The target is a phage tail protein. Its binding site combines short stretches of strand with several loops, and presents a mix of hydrophobic, polar and charged side chains.

Target sequence: MIEINGTQHEQFVWVDEFNYQAIAEQSERALNGAPHIEKTAIHVGRPITLQSQLESATIYKALFAHATSTLTDFTITIRGTVYQVMWDHSQQPVTGTPIAMYSDAEPEHFQDVTLKLKTV

The binder is a 68-residue miniprotein that meets this site with two helices.

Starting sequence: GLSDDEQIEIVVAMFYALNREYKAAFEAGESDEQLAEFNARFNALKRELKRLHDQRYRRRKAEKLLNQ

A model of the two together, with the target as the first chain:
């Protein structure tokens, strides 16, 4: 169960939950010219990619609108754990493919809906 | 008989039920080969859902022409 913007979402899977390692390596020079290597745990900028096989157009449009209007951090809850996140606008943060398209009617369902967030 | 809307609702419910199975399998750490077995089932539901949407669209267009 995933909560986003006050709405419970049953269909999303966190597809990259176990593909992230939060360690960065930095090096710098001390005043005497010796290298200084520092390793730091990275607690921000972790990608959170959520995927759903099918969503209603109502849900898709709400997520798309939230991503368009919300340029600051917010919280999501995944299996009871709260994460502080932002939409990842360096990519398209909300994408999906309509099941059927017509020139004079709006799609009612979207397949392969992908949400791209990052921790802050 | 079932209306077009009722048939669509049934297929959407089947889709959501299959996605719950897939999500459980993914979160249980099932292999890529096991997870890939879901692809054919999802594709069949996507085709059926599109077919039903197209059928309803055609019937709605035909009804509009009769009411002109």

All structures and binding effects here are computed predictions, not measurements. Each mutant is compared with the parent, meaning the best design up to that point.

## Lys23 to Ile

In the model, swapping Lys23 to Ile seems to leave affinity for the target higher. On binder helix 1, the lysine hydrogen-bonds to the backbone of target Glu10 and Phe12 and rests against target Val13. Isoleucine lies against target Gln11 instead, and binder Lys46 loses a hydrogen bond to target Gln53. A compact hydrophobic group may cost less to bury here than a flexible, charged one. This mutant becomes the parent.

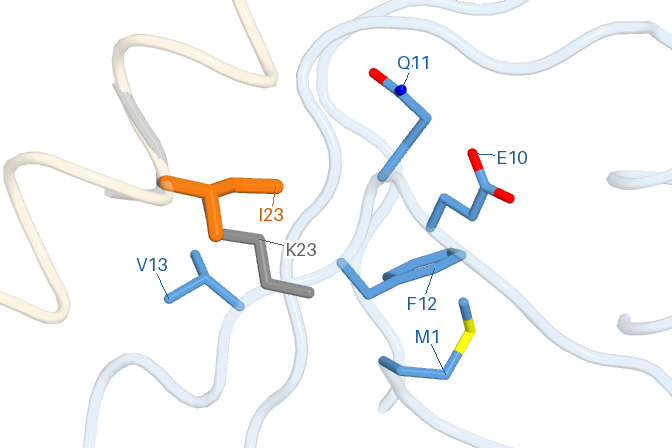
Lys23 to Ile, with the old side chain gray, the new one orange, and target residues including Glu10, Gln11, Phe12 and Val13 blue. Dashes in these pictures mark polar contacts in a single prediction; a bond that most other predictions lack is treated as absent in the text.

## Tyr16 to Leu

According to the prediction, Tyr16 to Leu makes the binder no better or worse at holding the target. This helix 1 tyrosine touches target Gln11 and Leu54, while leucine reaches only Gln11. The ring's extra contact appears dispensable, but the parent keeps Tyr16.

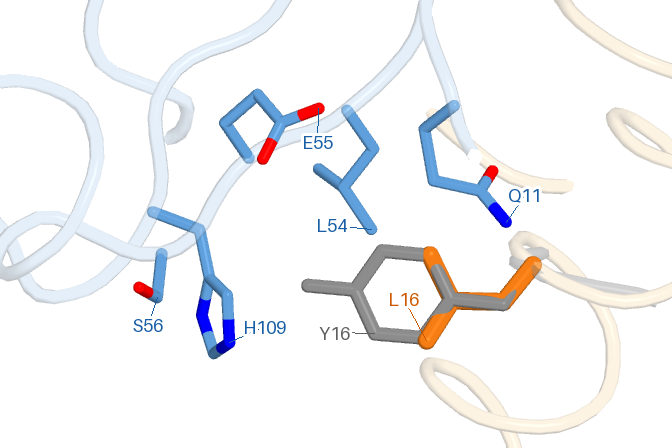
Tyr16 to Leu, near target Gln11 and Leu54.

## Tyr57 to Phe

Here is what Tyr57 to Phe does: it sharply lowers predicted affinity. On helix 2, the tyrosine lies against target Tyr102 and Asp104 and hydrogen-bonds to the aspartate. Phenylalanine retains only the Tyr102 contact. Binder Lys61 also loses its salt bridge to Asp104, although binder His53 gains contact with target Ala100. Since the swap removes just a hydroxyl, its bond to Asp104 is probably an important anchor. Tyr57 stays.

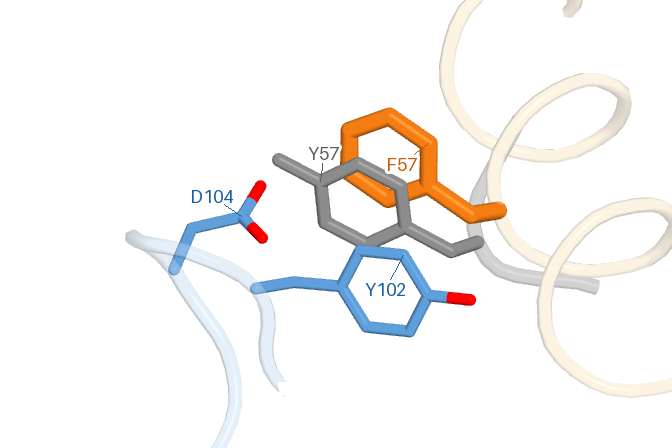
Tyr57 to Phe, beside target Tyr102 and Asp104.

## Leu49 to Ile

For predicted binding, Leu49 to Ile is inconsequential. The helix 2 leucine nestles against target Leu54 and Ile99, which isoleucine only grazes. Meanwhile, binder Lys46 regains its bond to target Gln53 and touches Ile99, perhaps offsetting the looser fit. The parent is unchanged.

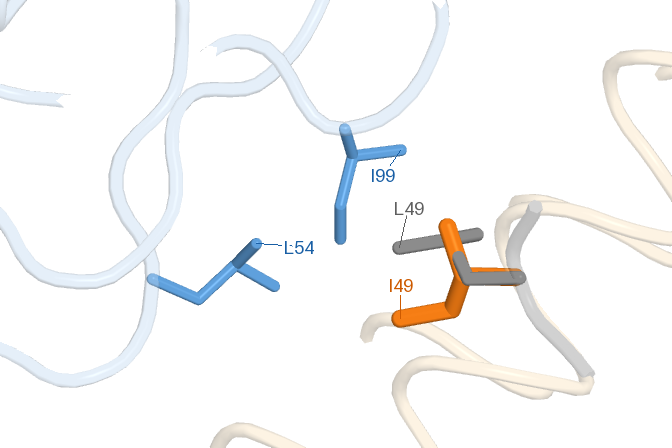
Leu49 to Ile, with target Leu54 and Ile99.

## Asn39 to Gln and Phe42 to Leu

Two helix 2 swaps are modeled here, Asn39 to Gln and Phe42 to Leu, and together they appear to enhance binding. The asparagine has no lasting target contact, whereas glutamine hydrogen-bonds to target Gln53. Leucine only brushes Gln53, where the phenylalanine sat against it.

Elsewhere, binder Arg20 gains a salt bridge to target Glu10, and binder Tyr16 and Lys46 gain hydrogen bonds to target Gln11 and Gln53, respectively. Some packing against target Val15, Gln53 and Gln111 is lost. This comparison cannot divide the credit, and both swaps carry forward.

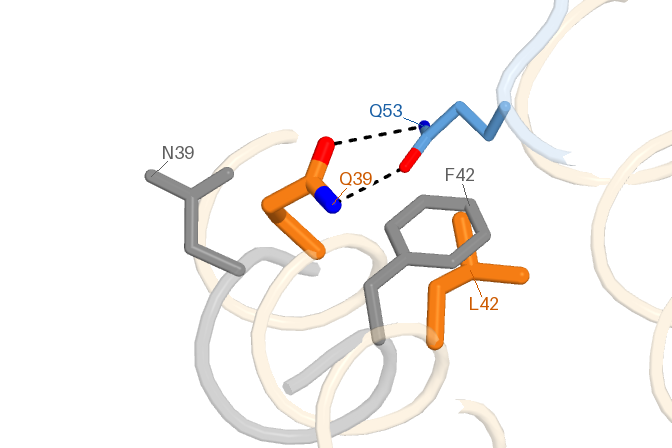
Asn39 to Gln and Phe42 to Leu, around target Gln53.

## Glu27 to Tyr and Tyr57 to Phe

Combining Glu27 to Tyr with Tyr57 to Phe seems to leave computed affinity lower. On helix 1, Tyr27 replaces a salt bridge to target Arg79 with packing and a hydrogen bond, and also bonds to the backbone of target Trp14. Binder positions 57 and 61 again lose their links to target Asp104. Phe57 is the likely cause, given its effect alone. Neither swap is kept.

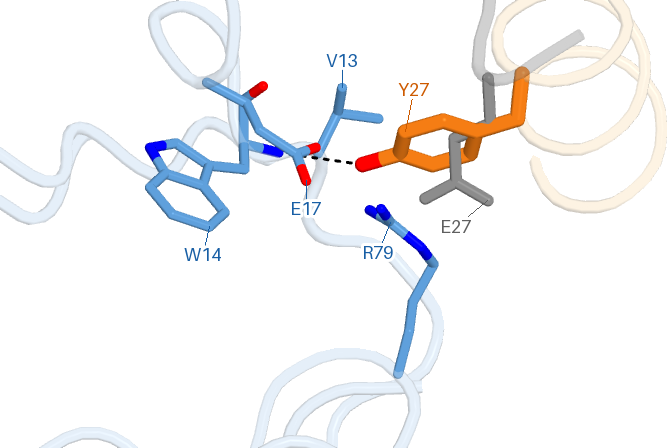
Glu27 to Tyr, among target Val13, Trp14, Glu17 and Arg79.

## Arg56 to Lys

The prediction has Arg56 to Lys leaving the binder's grip about the same. Either side chain forms a salt bridge from helix 2 to target Glu108, so the two positive groups seem interchangeable. Binder Tyr57 gains contact with target Ala105, while binder Asp5 comes near the like-charged Glu108. The parent retains arginine.

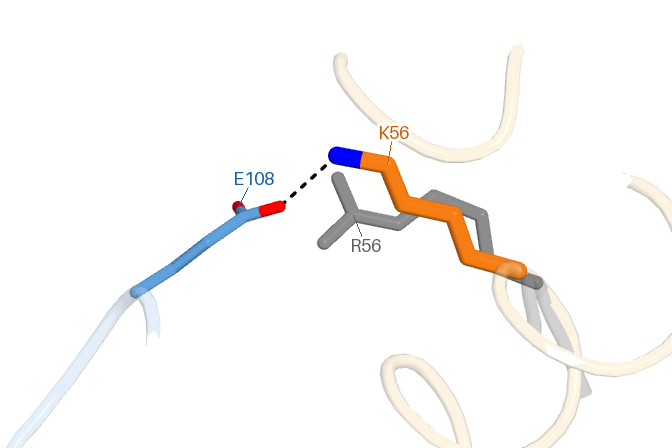
Arg56 to Lys, opposite target Glu108.

## Phe15 to Ile

What Phe15 to Ile does to this binder is raise its predicted affinity. The helix 1 ring contacts target Gln53 and Leu54, while isoleucine touches only Leu54. Other packing appears, however: binder Val12, Asn19 and Phe26 meet target Leu54, Gln53 and Val15, respectively. The smaller side chain may let the whole helix settle more snugly. This mutant is the new parent.

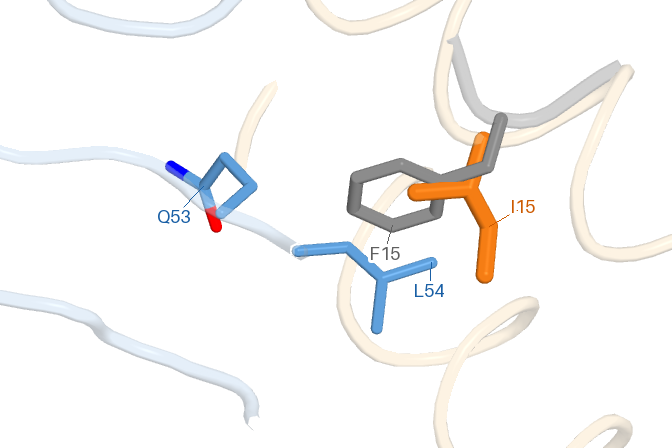
Phe15 to Ile, next to target Gln53 and Leu54.

## Arg20 to Trp

For modeled binding, Arg20 to Trp makes little difference. The helix 1 arginine forms a salt bridge with target Glu10, whereas tryptophan leans on that residue and hydrogen-bonds to its backbone. One kind of contact plausibly substitutes for the other. Arg20 remains.

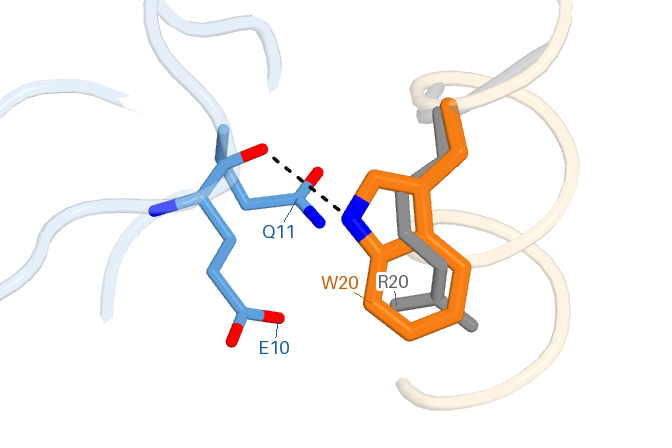
Arg20 to Trp, near target Glu10 and Gln11.

## Asn19 to Glu

The swap modeled here is Asn19 to Glu, and it appears to impair binding. From helix 1, the asparagine hydrogen-bonds to both the backbone and side chain of target Gln11. Glutamate keeps the side-chain bond and adds others to target Ser52 and the Gln53 backbone, but loses the one to the Gln11 backbone. Binder Tyr16 also loses its bond to Gln11, and binder Ile23 loses contact with target Val13.

An amide can donate hydrogen bonds, whereas a carboxylate only accepts them and is costly to bury, which may explain why the new bonds fall short. The parent keeps Asn19.

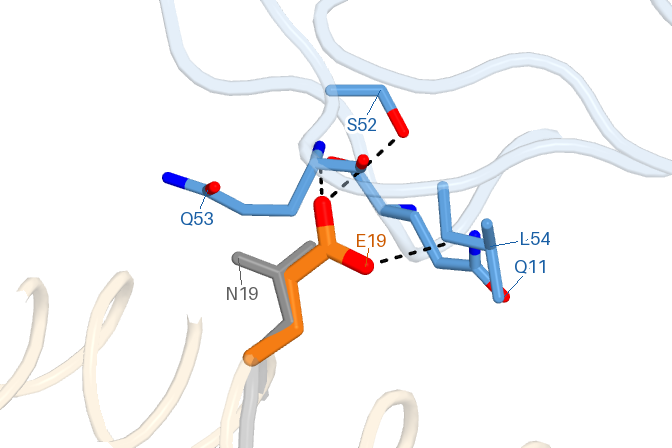
Asn19 to Glu, among target Gln11, Ser52, Gln53 and Leu54.

## Ile15 to Val

It would seem that Ile15 to Val leaves predicted affinity where it was. Both branched side chains touch target Leu54, so the shorter one apparently suffices. Binder Lys46 loses packing against target Gln53, and binder Lys61 its salt bridge to target Asp104, without evident cost. Ile15 stays.

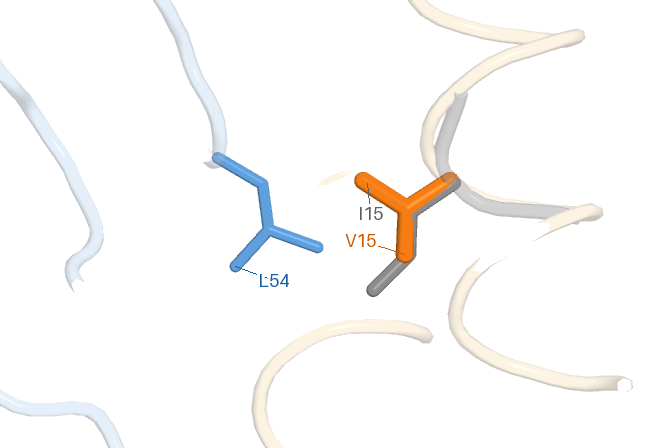
Ile15 to Val, beside target Leu54.

## Lys61 to Asn

By the prediction, the binder holds the target about equally well after Lys61 to Asn. The helix 2 salt bridge to target Asp104 gives way to a glancing contact. This suggests that the penalty for Phe57 comes mainly from losing the tyrosine's own contacts. The parent is unchanged.

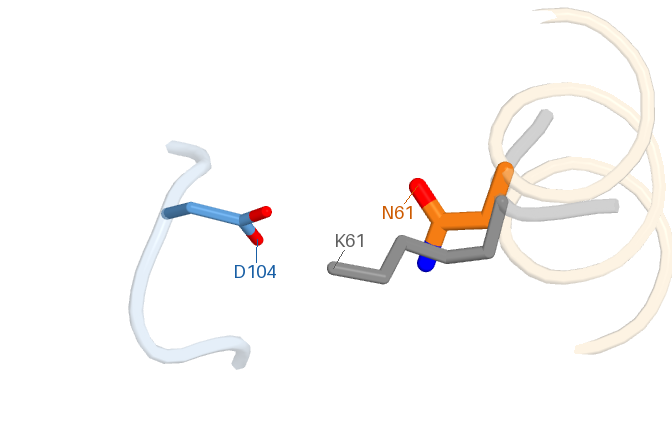
Lys61 to Asn, with target Asp104.

## Gln39 to Asn

Here is what Gln39 to Asn does: it keeps computed affinity about level. In this background, the restored asparagine hydrogen-bonds to target Gln53 just as glutamine does. Leu42 therefore looks the likelier source of the earlier paired gain, although binder position 15 has changed since then. The parent keeps Gln39.

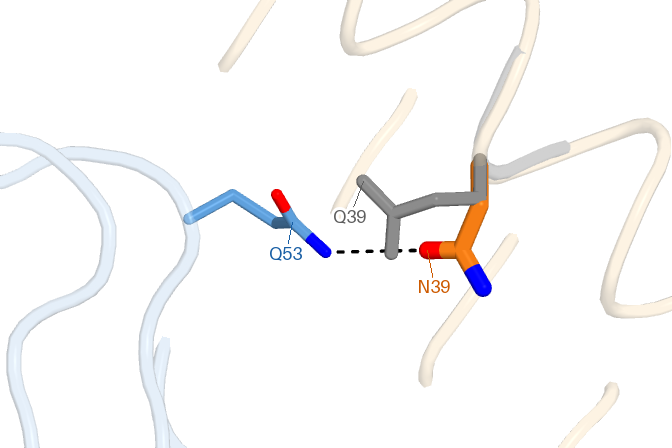
Gln39 to Asn, next to target Gln53.

## Glu27 to Arg

For predicted binding, Glu27 to Arg is of little consequence. Reversing the charge breaks the salt bridge with target Arg79 and puts two positive groups close together. The new arginine nevertheless rests against Arg79 and pairs with target Glu17, which may compensate. Glu27 remains.

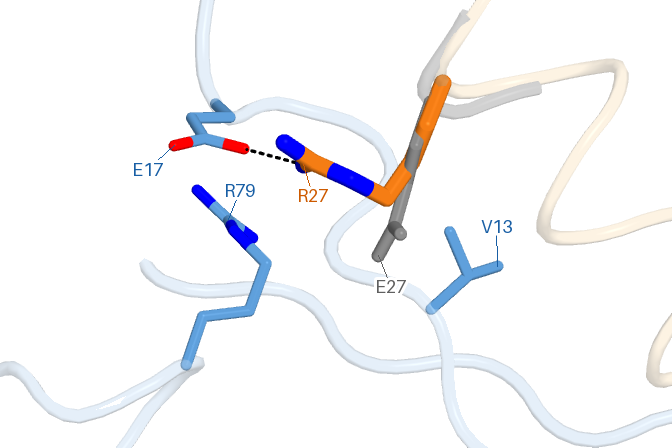
Glu27 to Arg, near target Val13, Glu17 and Arg79.

## Arg56 to Tyr and Tyr57 to Val

Modeled together, Arg56 to Tyr and Tyr57 to Val appear to weaken binding. Tyr56 scarcely reaches target Glu108, so that salt bridge disappears. Val57 still touches target Tyr102 but loses target Asp104. Helix 2 thus gives up contacts with two acidic residues, and either loss could contribute. Neither swap carries forward.

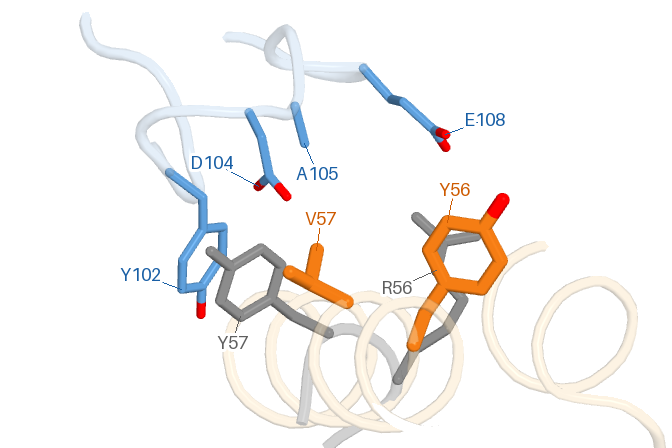
Arg56 to Tyr and Tyr57 to Val, with target Tyr102, Asp104, Ala105 and Glu108.

## Gln39 to Tyr

Gln39 to Tyr seems to leave modeled affinity much as it was. The glutamine's hydrogen bond to target Gln53 is replaced by only a faint contact, suggesting that this bond contributes little. The parent stands.

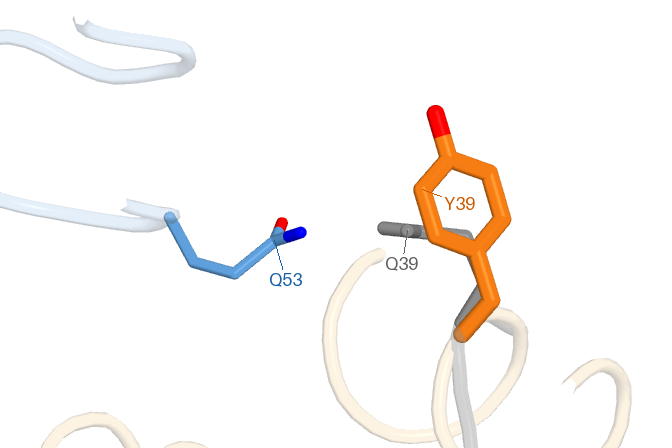
Gln39 to Tyr, beside target Gln53.

## Arg20 to Gln and Leu49 to Phe

According to the prediction, Arg20 to Gln with Leu49 to Phe makes the binder worse at holding the target. Gln20 trades the salt bridge with target Glu10 for a bond to its backbone. Phe49 keeps contact with target Ile99 but exchanges target Leu54 for His109. Binder Val12 loses its contact with His109, and binder Tyr16 its bond to target Gln11. The ring may crowd this patch, but neither swap is tested alone. Both are dropped.

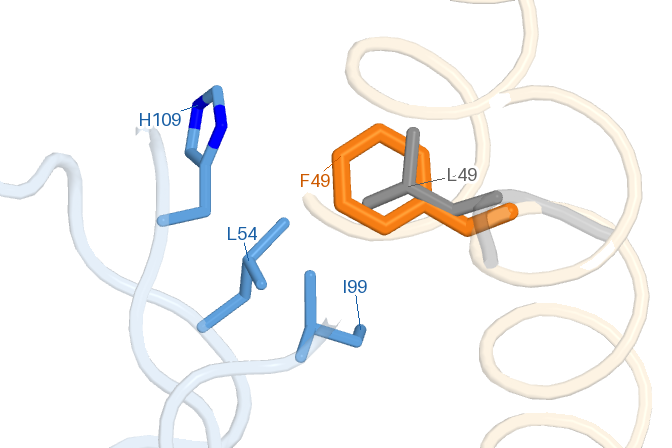
Leu49 to Phe, among target Leu54, Ile99 and His109.

## Lys61 to Arg

In this binder, Lys61 to Arg keeps predicted affinity essentially unchanged. Arginine preserves the charge but makes no stable target contact, again suggesting that the lysine's salt bridge to target Asp104 is optional. Lys61 stays.

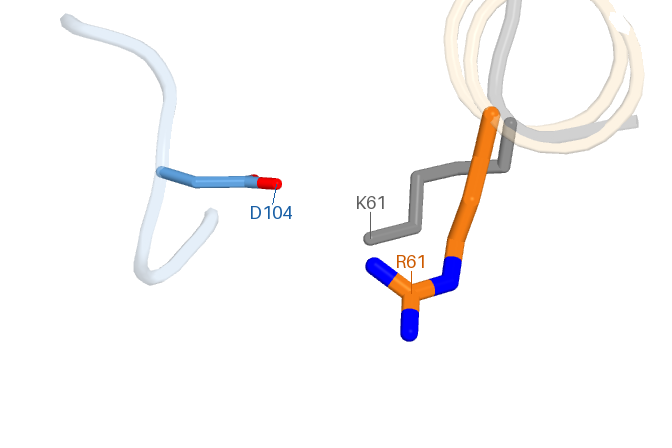
Lys61 to Arg, with target Asp104.

## Lys50 to His

For computed binding, Lys50 to His is neutral. The helix 2 lysine hardly reaches target Ile99, while histidine bonds to its backbone and sits against both it and target Ala100. These added contacts do not explain the lack of gain. The swap is not kept.

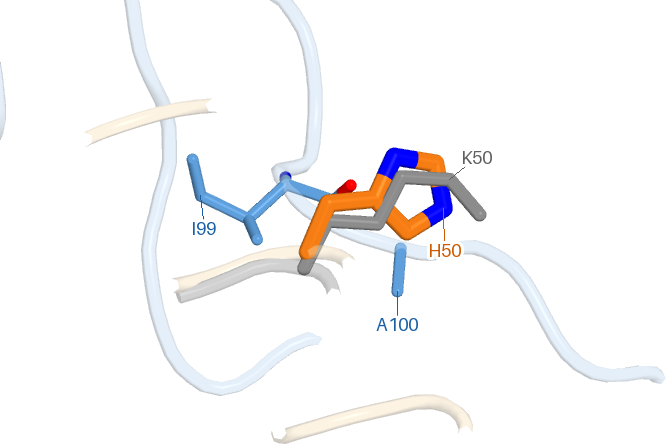
Lys50 to His, near target Ile99 and Ala100.

## What the target wants from a binder

The best design carries Phe15 to Ile, Lys23 to Ile, Asn39 to Gln and Phe42 to Leu. It is predicted to bind far better than the start, and its interface is modeled with confidence.

Final sequence: GLSDDEQIEIVVAMIYALNREYIAAFEAGESDEQLAEFQARLNALKRELKRLHDQRYRRRKAEKLLNQ

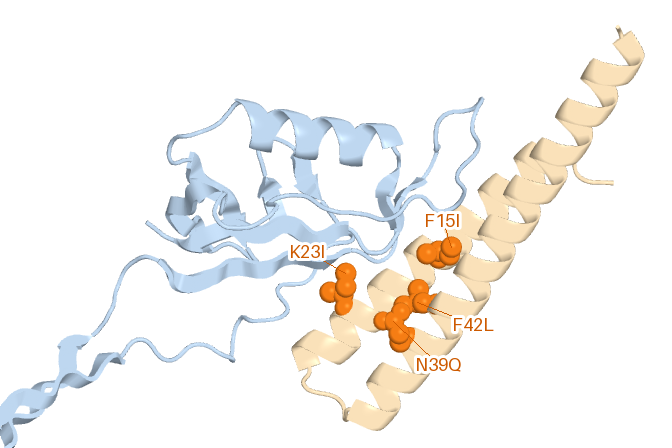
The final complex, with the target pale blue, the binder pale orange, and side chains that differ from the start as orange spheres.

The predictions favor modestly sized aliphatic side chains on the binder: Ile or Val at 15 against target Leu54, Ile at 23 against target Gln11 and Val13, Leu or Ile at 49 by target Leu54 and Ile99, and probably Leu at 42 by target Gln53. They also favor two specific polar groups, the amide of binder Asn19 for target Gln11 and the hydroxyl of binder Tyr57 for target Asp104. Binder Val12, Phe26, Lys46, His53 and Asp54 also form the interface, but their preferences are untested.

Binder positions 16, 20, 27, 39, 50, 56 and 61 tolerate the single swaps tried, so an extra modeled contact there need not mean tighter binding. The predictions argue against Phe at 15, Glu at 19, Lys at 23, possibly aromatic rings at 42 and 49, and above all the loss of the tyrosine hydroxyl at 57.